# Nanobody substitutions against a cupin domain-containing protein

The target is a bacterial cupin domain-containing protein.

Target sequence: MTFEPCSRSDWHTHPLGQTLIVTSGCGLHQRWGGAIEEIRLGDVVTVGPDEKHWHGAAPTTAMTHIAIQEALDGRAVDWLEKVSDEQYEGERAAASADDE

Starting nanobody, numbered sequentially: QVQLQESGGGLVQAGGSLRLSCAASGRTEGIVFHGWFRKAPGKEREFVAAIIFDLDIIYYADSVKGRFAFSRDNAKNTVYLQMNSLKPEDTAVYYCVATIEEDEEDGGTELYNYWGQGTQVTVSS

This is the structural model for those sequences.
Amino acid sequence: MTFEPCSRSDWHTHPLGQTLIVTSGCGLHQRWGGAIEEIRLGDVVTVGPDEKHWHGAAPTTAMTHIAIQEALDGRAVDWLEKVSDEQYEGERAAASADDE
Amino acid sequence: QVQLQESGGGLVQAGGSLRLSCAASGRTEGIVFHGWFRKAPGKEREFVAAIIFDLDIIYYADSVKGRFAFSRDNAKNTVYLQMNSLKPEDTAVYYCVATIEEDEEDGGTELYNYWGQGTQVTVSS
Repeated sequence: MTFEPCSRSDWHTHPLGQTLIVTSGCGLHQRWGGAIEEIRLGDVVTVGPDEKHWHGAAPTTAMTHIAIQEALDGRAVDWLEKVSDEQYEGERAAASADDE
Repeated sequence: QVQLQESGGGLVQAGGSLRLSCAASGRTEGIVFHGWFRKAPGKEREFVAAIIFDLDIIYYADSVKGRFAFSRDNAKNTVYLQMNSLKPEDTAVYYCVATIEEDEEDGGTELYNYWGQGTQVTVSS
């Protein structure tokens, strides 16, 4: 899966969890209620069952990852609401991004 | 279209060793990820170790670093997990997983996860 710069998934959950392995670029990941975290080549991110989260590319760099999840009764993901621009530009673990 | 055949599980005393094998067969040309997850009673499924083929990088979970050694045989499309210094906490069903990158231009790449049946590893105290 490749995300173009600034693009991102909707908020979502996985009934049996998800593991992301970043293979290129720089991405962003946020658990509901947490800070936005950068994820880079070689990083492994694990989210638990029904844990609400999103992931995507950083503003300036595309991101590619492999996603590993299981289906429960044919269902591997539950898509929720879109990630707003305000949420995407929210509190980062590393820095306050504000420009523009 | 990919089948995964696991072997090597069993019962072992704490401090012992086991070696798991997972052979992929079928349409294996597109494998980009091959590795191991485990599911212990009362716990969520946990990543253990894997290789990403294009990067030639082996990833380990922190809980197994230094005790487990991952290897592969590309000619046989087989990966191995050498599990040393086993602890009762390593008791779980170990699942092999392969991720296959699809082929043609229906919009680029599609990735499919294939899971093995699992092999039980039991570590007694």

All structures here are computed, and every binding outcome is a prediction drawn from them rather than a measurement.

## Leu111Glu

Problem: The binder's Leu111, in CDR3, grazes target Met1 and Ile66. Is the Leu111Glu candidate predicted to bind worse than the starting sequence?

Solution: No, it is predicted to bind better and becomes the parent sequence. Glu111 hydrogen-bonds to the target backbone at Met1 and Ala67, suggesting that exposed backbone here suits a polar partner.

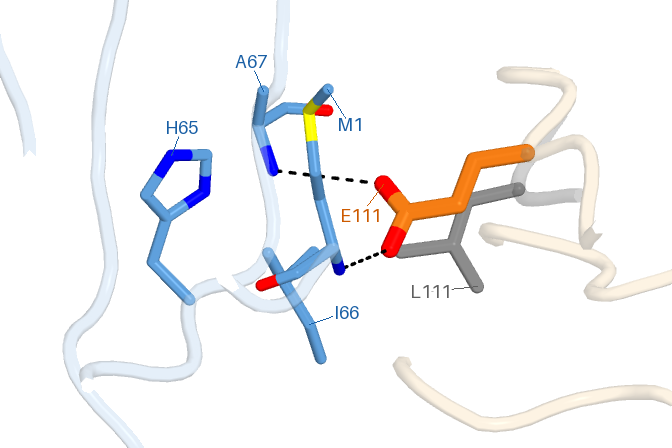
Leu111Glu near target Met1 and Ala67, with the old side chain gray, the new one orange and target residues blue. Each close-up shows one of several predicted models, with close polar atoms joined by dashes; a bond that most other predictions lack is treated as absent in the text.

## Asn113His

Problem: CDR3's Asn113 hydrogen-bonds to the target backbone at Ala67 and Gln69 and rests against Ile68. Would Asn113His be expected to mature affinity?

Solution: No, predicted affinity erodes. His113 loses the Gln69 bond, and binder Val97 and Thr99 lose their target contacts. The bulkier ring probably fits this strand less well.

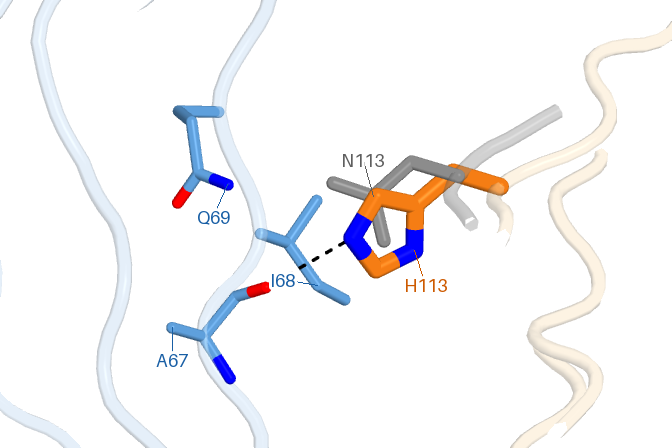
Asn113His beside target Ala67, Ile68 and Gln69.

## Phe33Asn

Problem: CDR1's Phe33 lies against target Ile21, Ile66 and Ile68. Does Phe33Asn improve predicted binding, or is it a liability?

Solution: It's a predicted liability. Asn33 keeps only Ile66, and binder Glu111 loses its bond to target Ala67. A polar amide may be unwelcome among these isoleucines.

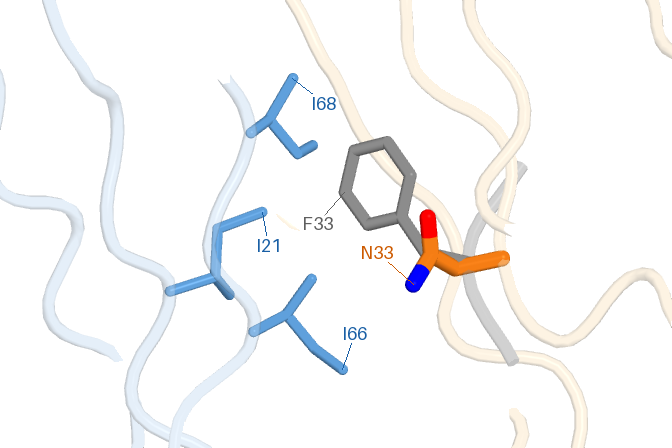
Phe33Asn with target Ile21, Ile66 and Ile68.

## Val32Trp

Problem: CDR1's Val32 brushes target Ile66. Does Val32Trp compromise modelled recognition?

Solution: Yes, modelled recognition suffers. Trp32 finds no lasting contact, while binder Val97 and Thr99 lose theirs, so its bulk may disturb the neighboring CDR3.

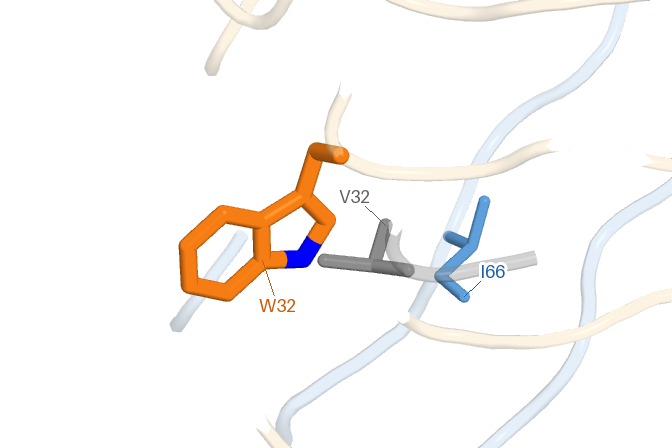
Val32Trp near target Ile66.

## Thr99Tyr, Glu111Ile and Asn113His

Problem: In CDR3, Thr99 meets target Ile66, while Glu111 and Asn113 bond to the target backbone. Is a candidate with Thr99Tyr, Glu111Ile and Asn113His predicted to bind worse than the parent sequence?

Solution: Yes, the prediction is far worse, with no reliable binding arrangement. Disrupting both backbone partners could explain this, but the blame cannot be apportioned.

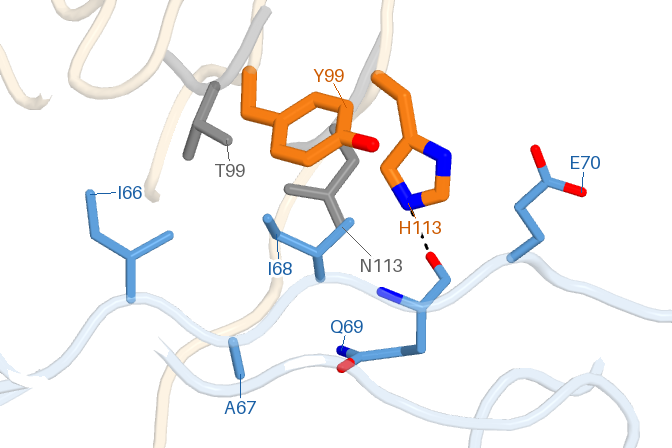
Asn113His and Thr99Tyr along target Ile66 to Glu70.

## Asn113Leu

Problem: Binder Asn113 bonds to target Ala67 and Gln69 and touches Ile68. Would Asn113Leu count as affinity-maturing in the prediction?

Solution: No, predicted affinity erodes sharply, and the binder has no dependable placement. Leucine is similar in size but its side chain cannot hydrogen-bond, which suggests the amide matters.

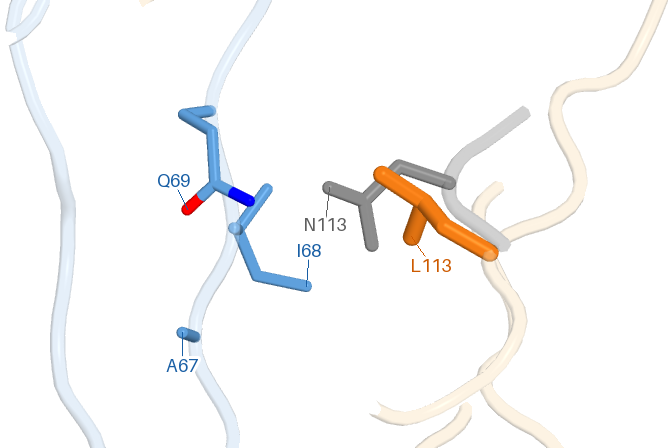
Asn113Leu beside target Ala67, Ile68 and Gln69.

## Leu55Gly and Glu111Tyr

Problem: CDR2's Leu55 contacts target Thr23, and binder Glu111 bonds to Met1 and Ala67. Do Leu55Gly and Glu111Tyr help or hinder predicted binding?

Solution: Together they are a predicted liability. Gly55 loses its contact, and Tyr111 leans on target Met1 without the hydrogen bonds. Either loss could be responsible.

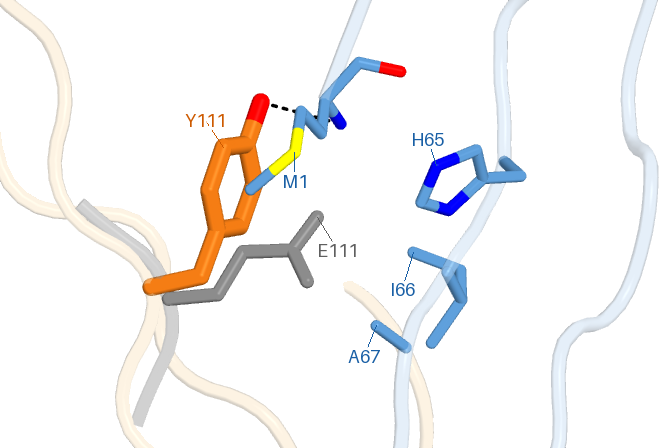
Glu111Tyr near target Met1 and Ala67.

## Phe33Tyr

Problem: Binder Phe33 sits against target Ile21, Ile66 and Ile68. Is Phe33Tyr expected to compromise recognition?

Solution: Yes, predicted recognition is compromised, and the complex becomes uncertain. As with asparagine, the likely difficulty is a polar group on a greasy surface.

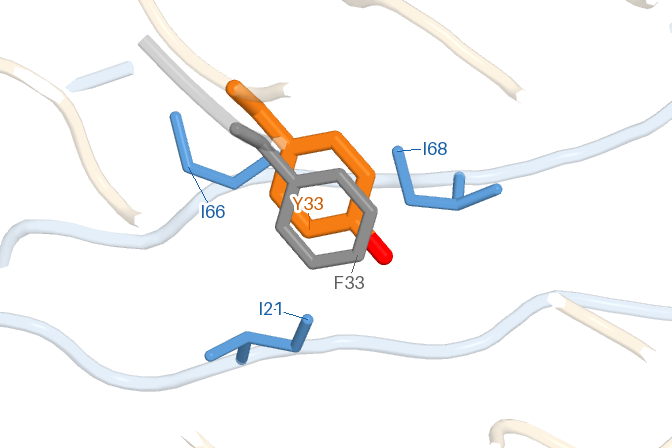
Phe33Tyr with target Ile21, Ile66 and Ile68.

## Glu111Ile

Problem: Binder Glu111 bonds to the backbone of target Met1 and Ala67. Is Glu111Ile alone predicted to bind worse than the parent sequence?

Solution: Yes, it is predicted to be worse. Ile111 only skims Ala67, and a new bond from binder Glu101 to Met1 apparently cannot compensate. Like leucine, isoleucine offers the backbone no polar group.

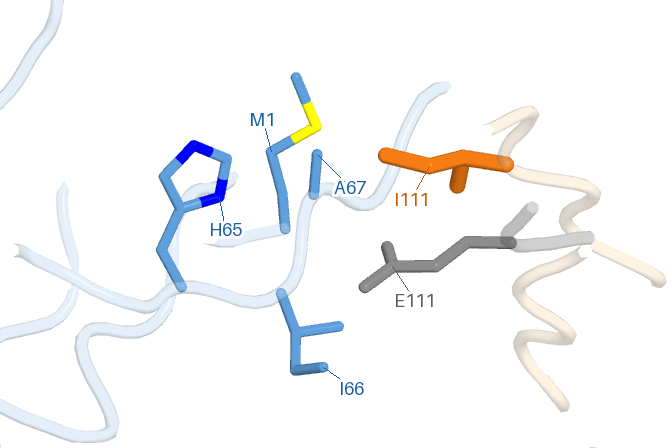
Glu111Ile near target Met1 and Ala67.

## Thr99Asp, Glu111Ser and Asn113Asp

Problem: Binder Thr99 touches target Ile66, while Glu111 and Asn113 bond to the backbone at Met1, Ala67 and Gln69. Would Thr99Asp, Glu111Ser and Asn113Asp be expected to mature affinity?

Solution: No, predicted affinity falls. Asp99 shifts to target Ile68, Ser111 loses contact, and Asp113 keeps Ile68 and Gln69 but loses Ala67. Polarity alone seems insufficient without suitable reach and bonding groups.

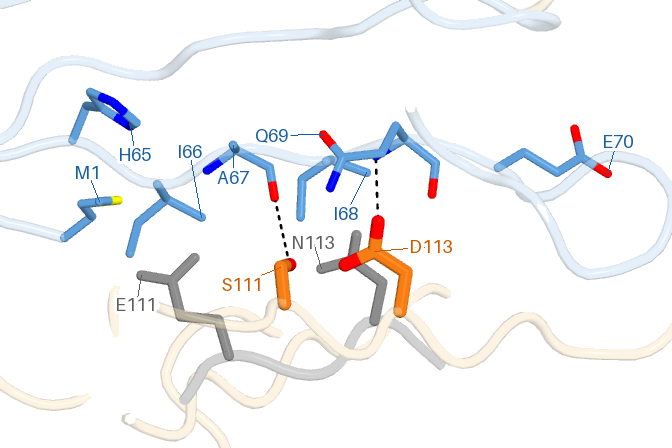
Asn113Asp and Glu111Ser with target Met1, Ala67 and Gln69.

## Val32Leu and Phe33Tyr

Problem: Binder Val32 grazes target Ile66, and Phe33 contacts Ile21, Ile66 and Ile68. Do Val32Leu and Phe33Tyr improve modelled binding, or are they a liability?

Solution: They are a modelled liability, leaving the binder's position unresolved. Phe33Tyr is unfavorable alone, and Leu32 does not rescue it.

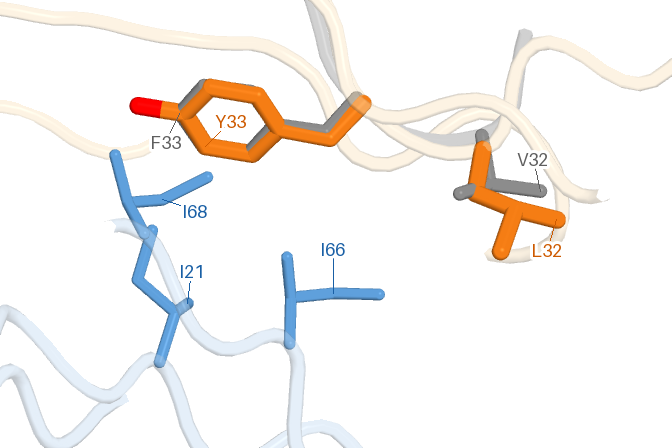
Phe33Tyr and Val32Leu with target Ile21, Ile66 and Ile68.

## Ile52Val and Ile57Arg

Problem: In CDR2, Ile52 contacts target Thr23 and Ile66, while Ile57 has no consistent partner. Do Ile52Val and Ile57Arg compromise predicted recognition?

Solution: No, predicted recognition improves, and both enter the parent sequence. Val52 keeps the same partners and Arg57 lightly reaches target Leu41 and Gly42, though binder Val97 loses Ile68. These modest shifts do not clearly explain the gain.

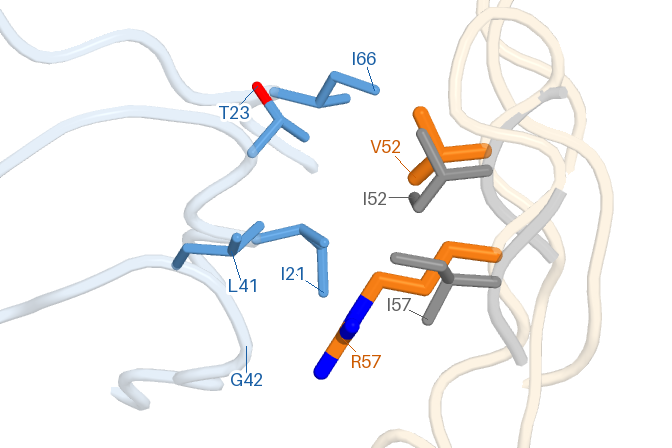
Ile52Val and Ile57Arg near target Thr23, Leu41, Gly42 and Ile66.

## Val52Met, Tyr59Pro and Glu111Leu

Problem: Binder Val52 meets target Thr23 and Ile66, Tyr59 touches Ile21 and Gly42 and bonds to Val22's backbone, and Glu111 bonds to Met1 and Ala67. Is a candidate with Val52Met, Tyr59Pro and Glu111Leu predicted to bind worse?

Solution: Yes, the prediction is far worse, and no trustworthy complex emerges. Leu111 reverses an earlier gain, while proline removes tyrosine's ring and hydroxyl and may distort the binder's backbone.

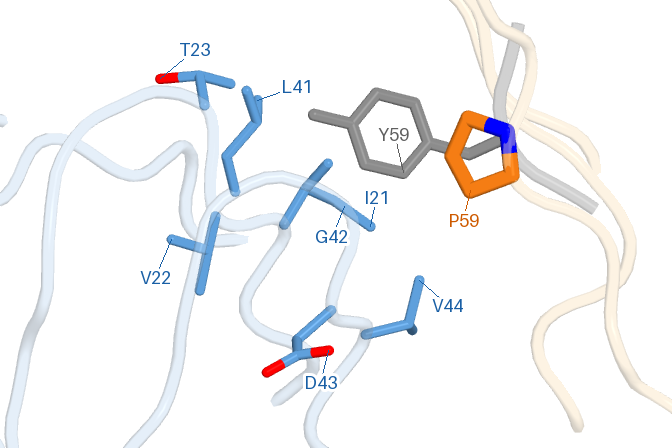
Tyr59Pro, laid onto the earlier design's pose, near target Ile21, Val22 and Gly42.

## Thr99Val and Thr109Leu

Problem: In CDR3, Thr99 touches target Ile66, and Thr109 makes no lasting contact. Would Thr99Val and Thr109Leu be expected to mature affinity?

Solution: No, predicted affinity stays about flat, and neither is kept. Val99 reaches target Ile66 and Ile68, while Leu109 remains unengaged. Valine resembles threonine in shape, which may explain the tolerance.

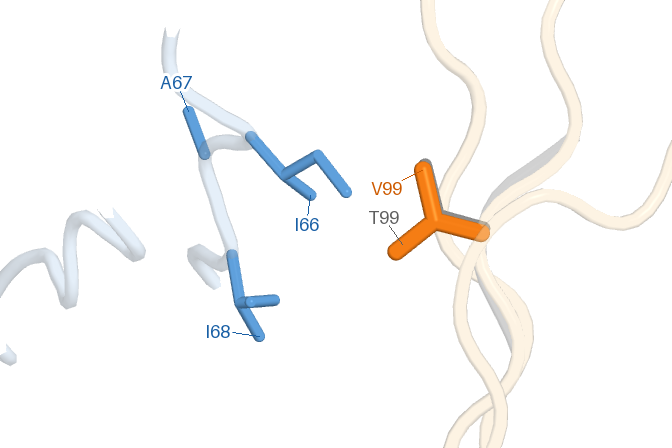
Thr99Val beside target Ile66 and Ile68.

## Val32Ile, Phe33Ala and Ile100Thr

Problem: Binder Val32 brushes target Ile66, Phe33 contacts Ile21, Ile66 and Ile68, and CDR3's Ile100 has no regular partner. Do Val32Ile, Phe33Ala and Ile100Thr help or hinder predicted binding?

Solution: They improve predicted binding and join the parent sequence. Ile32 settles against target Ile66, Ala33 merely grazes it, and Thr100 stays unengaged. Binder Val97 regains Ile68, and Phe47 trades Ile21 for Thr19. A small nonpolar residue at 33 may let the surfaces resettle, though this candidate cannot separate the substitutions.

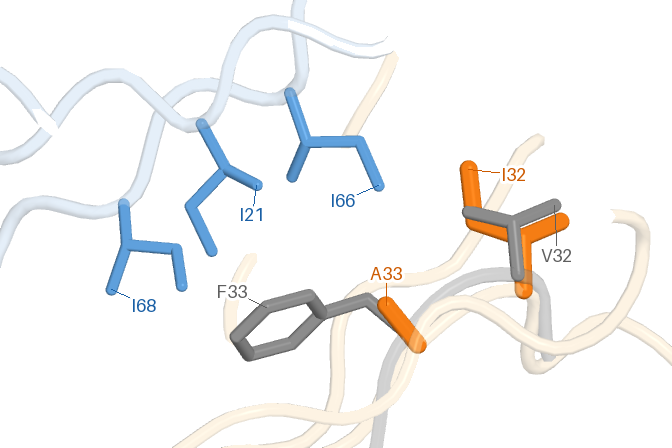
Phe33Ala and Val32Ile with target Ile21, Ile66 and Ile68.

## Glu29Ser

Problem: CDR1's Glu29 makes no consistent target contact. Does Glu29Ser compromise modelled recognition?

Solution: No, modelled recognition is essentially unaffected, and Glu29 stays. Ser29 also lacks a partner, so this position probably lies outside the interface.

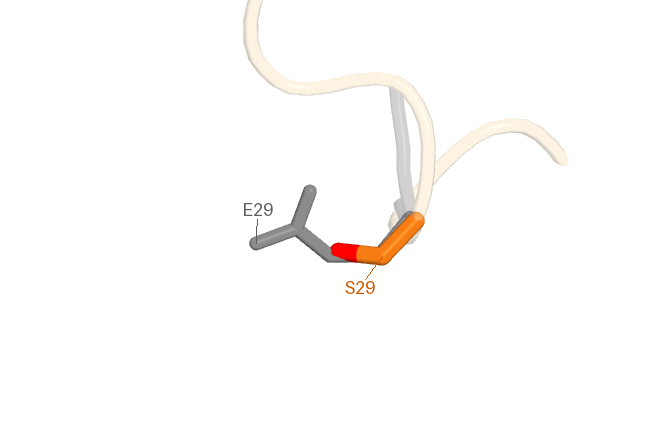
Glu29Ser, with no target residue close enough to draw.

## Ile32Val

Problem: Binder Ile32 rests against target Ile66. Is the Ile32Val candidate predicted to bind worse than the parent sequence?

Solution: No, the prediction is about equivalent, and Ile32 stays. Val32 only brushes Ile66, suggesting that the earlier gain owes more to Phe33Ala, Ile100Thr or both.

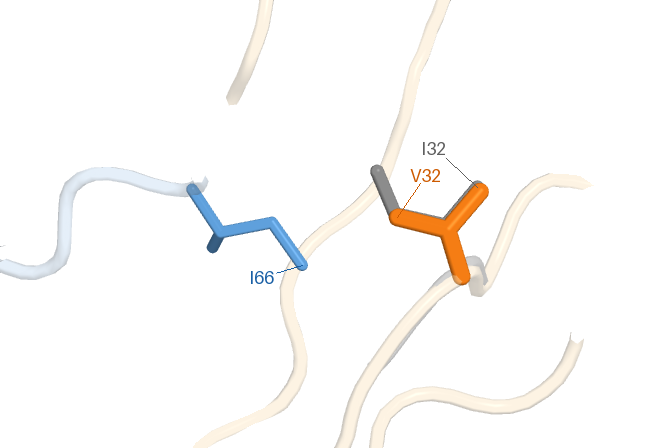
Ile32Val near target Ile66.

## What the predictions favor

The best design carries Val32Ile, Phe33Ala, Ile52Val, Ile57Arg, Ile100Thr and Leu111Glu. It is predicted to bind far better than the start, with moderate confidence in its interface.

Final sequence: QVQLQESGGGLVQAGGSLRLSCAASGRTEGIIAHGWFRKAPGKEREFVAAIVFDLDRIYYADSVKGRFAFSRDNAKNTVYLQMNSLKPEDTAVYYCVATTEEDEEDGGTEEYNYWGQGTQVTVSS

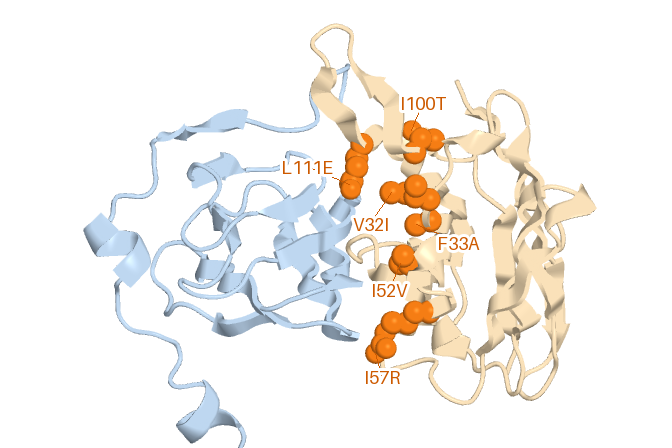
The final complex, with the target pale blue, the binder pale orange and side chains that differ from the start as orange spheres.

The predictions favor polar partners for the target's exposed backbone: binder Glu111 for Met1 and Ala67, and Asn113 for Ala67 and Gln69. Around target Ile66 and Ile68, they favor compact side chains: valine or isoleucine at binder 32, threonine or valine at 99, and alanine at 33 alongside Thr100.

In CDR2, Val52 and Arg57 are favored as a pair, while Leu55 meets target Thr23 and Tyr59 covers Ile21 and bonds to Val22. The binder's Phe37, Phe47, Val97 and Trp115 supply further packing, and Arg45 forms a salt bridge with target Glu70, although these positions go untested.

The predictions argue against aliphatic residues at binder 111, leucine or histidine at 113, asparagine or tyrosine at 33, and tryptophan at 32.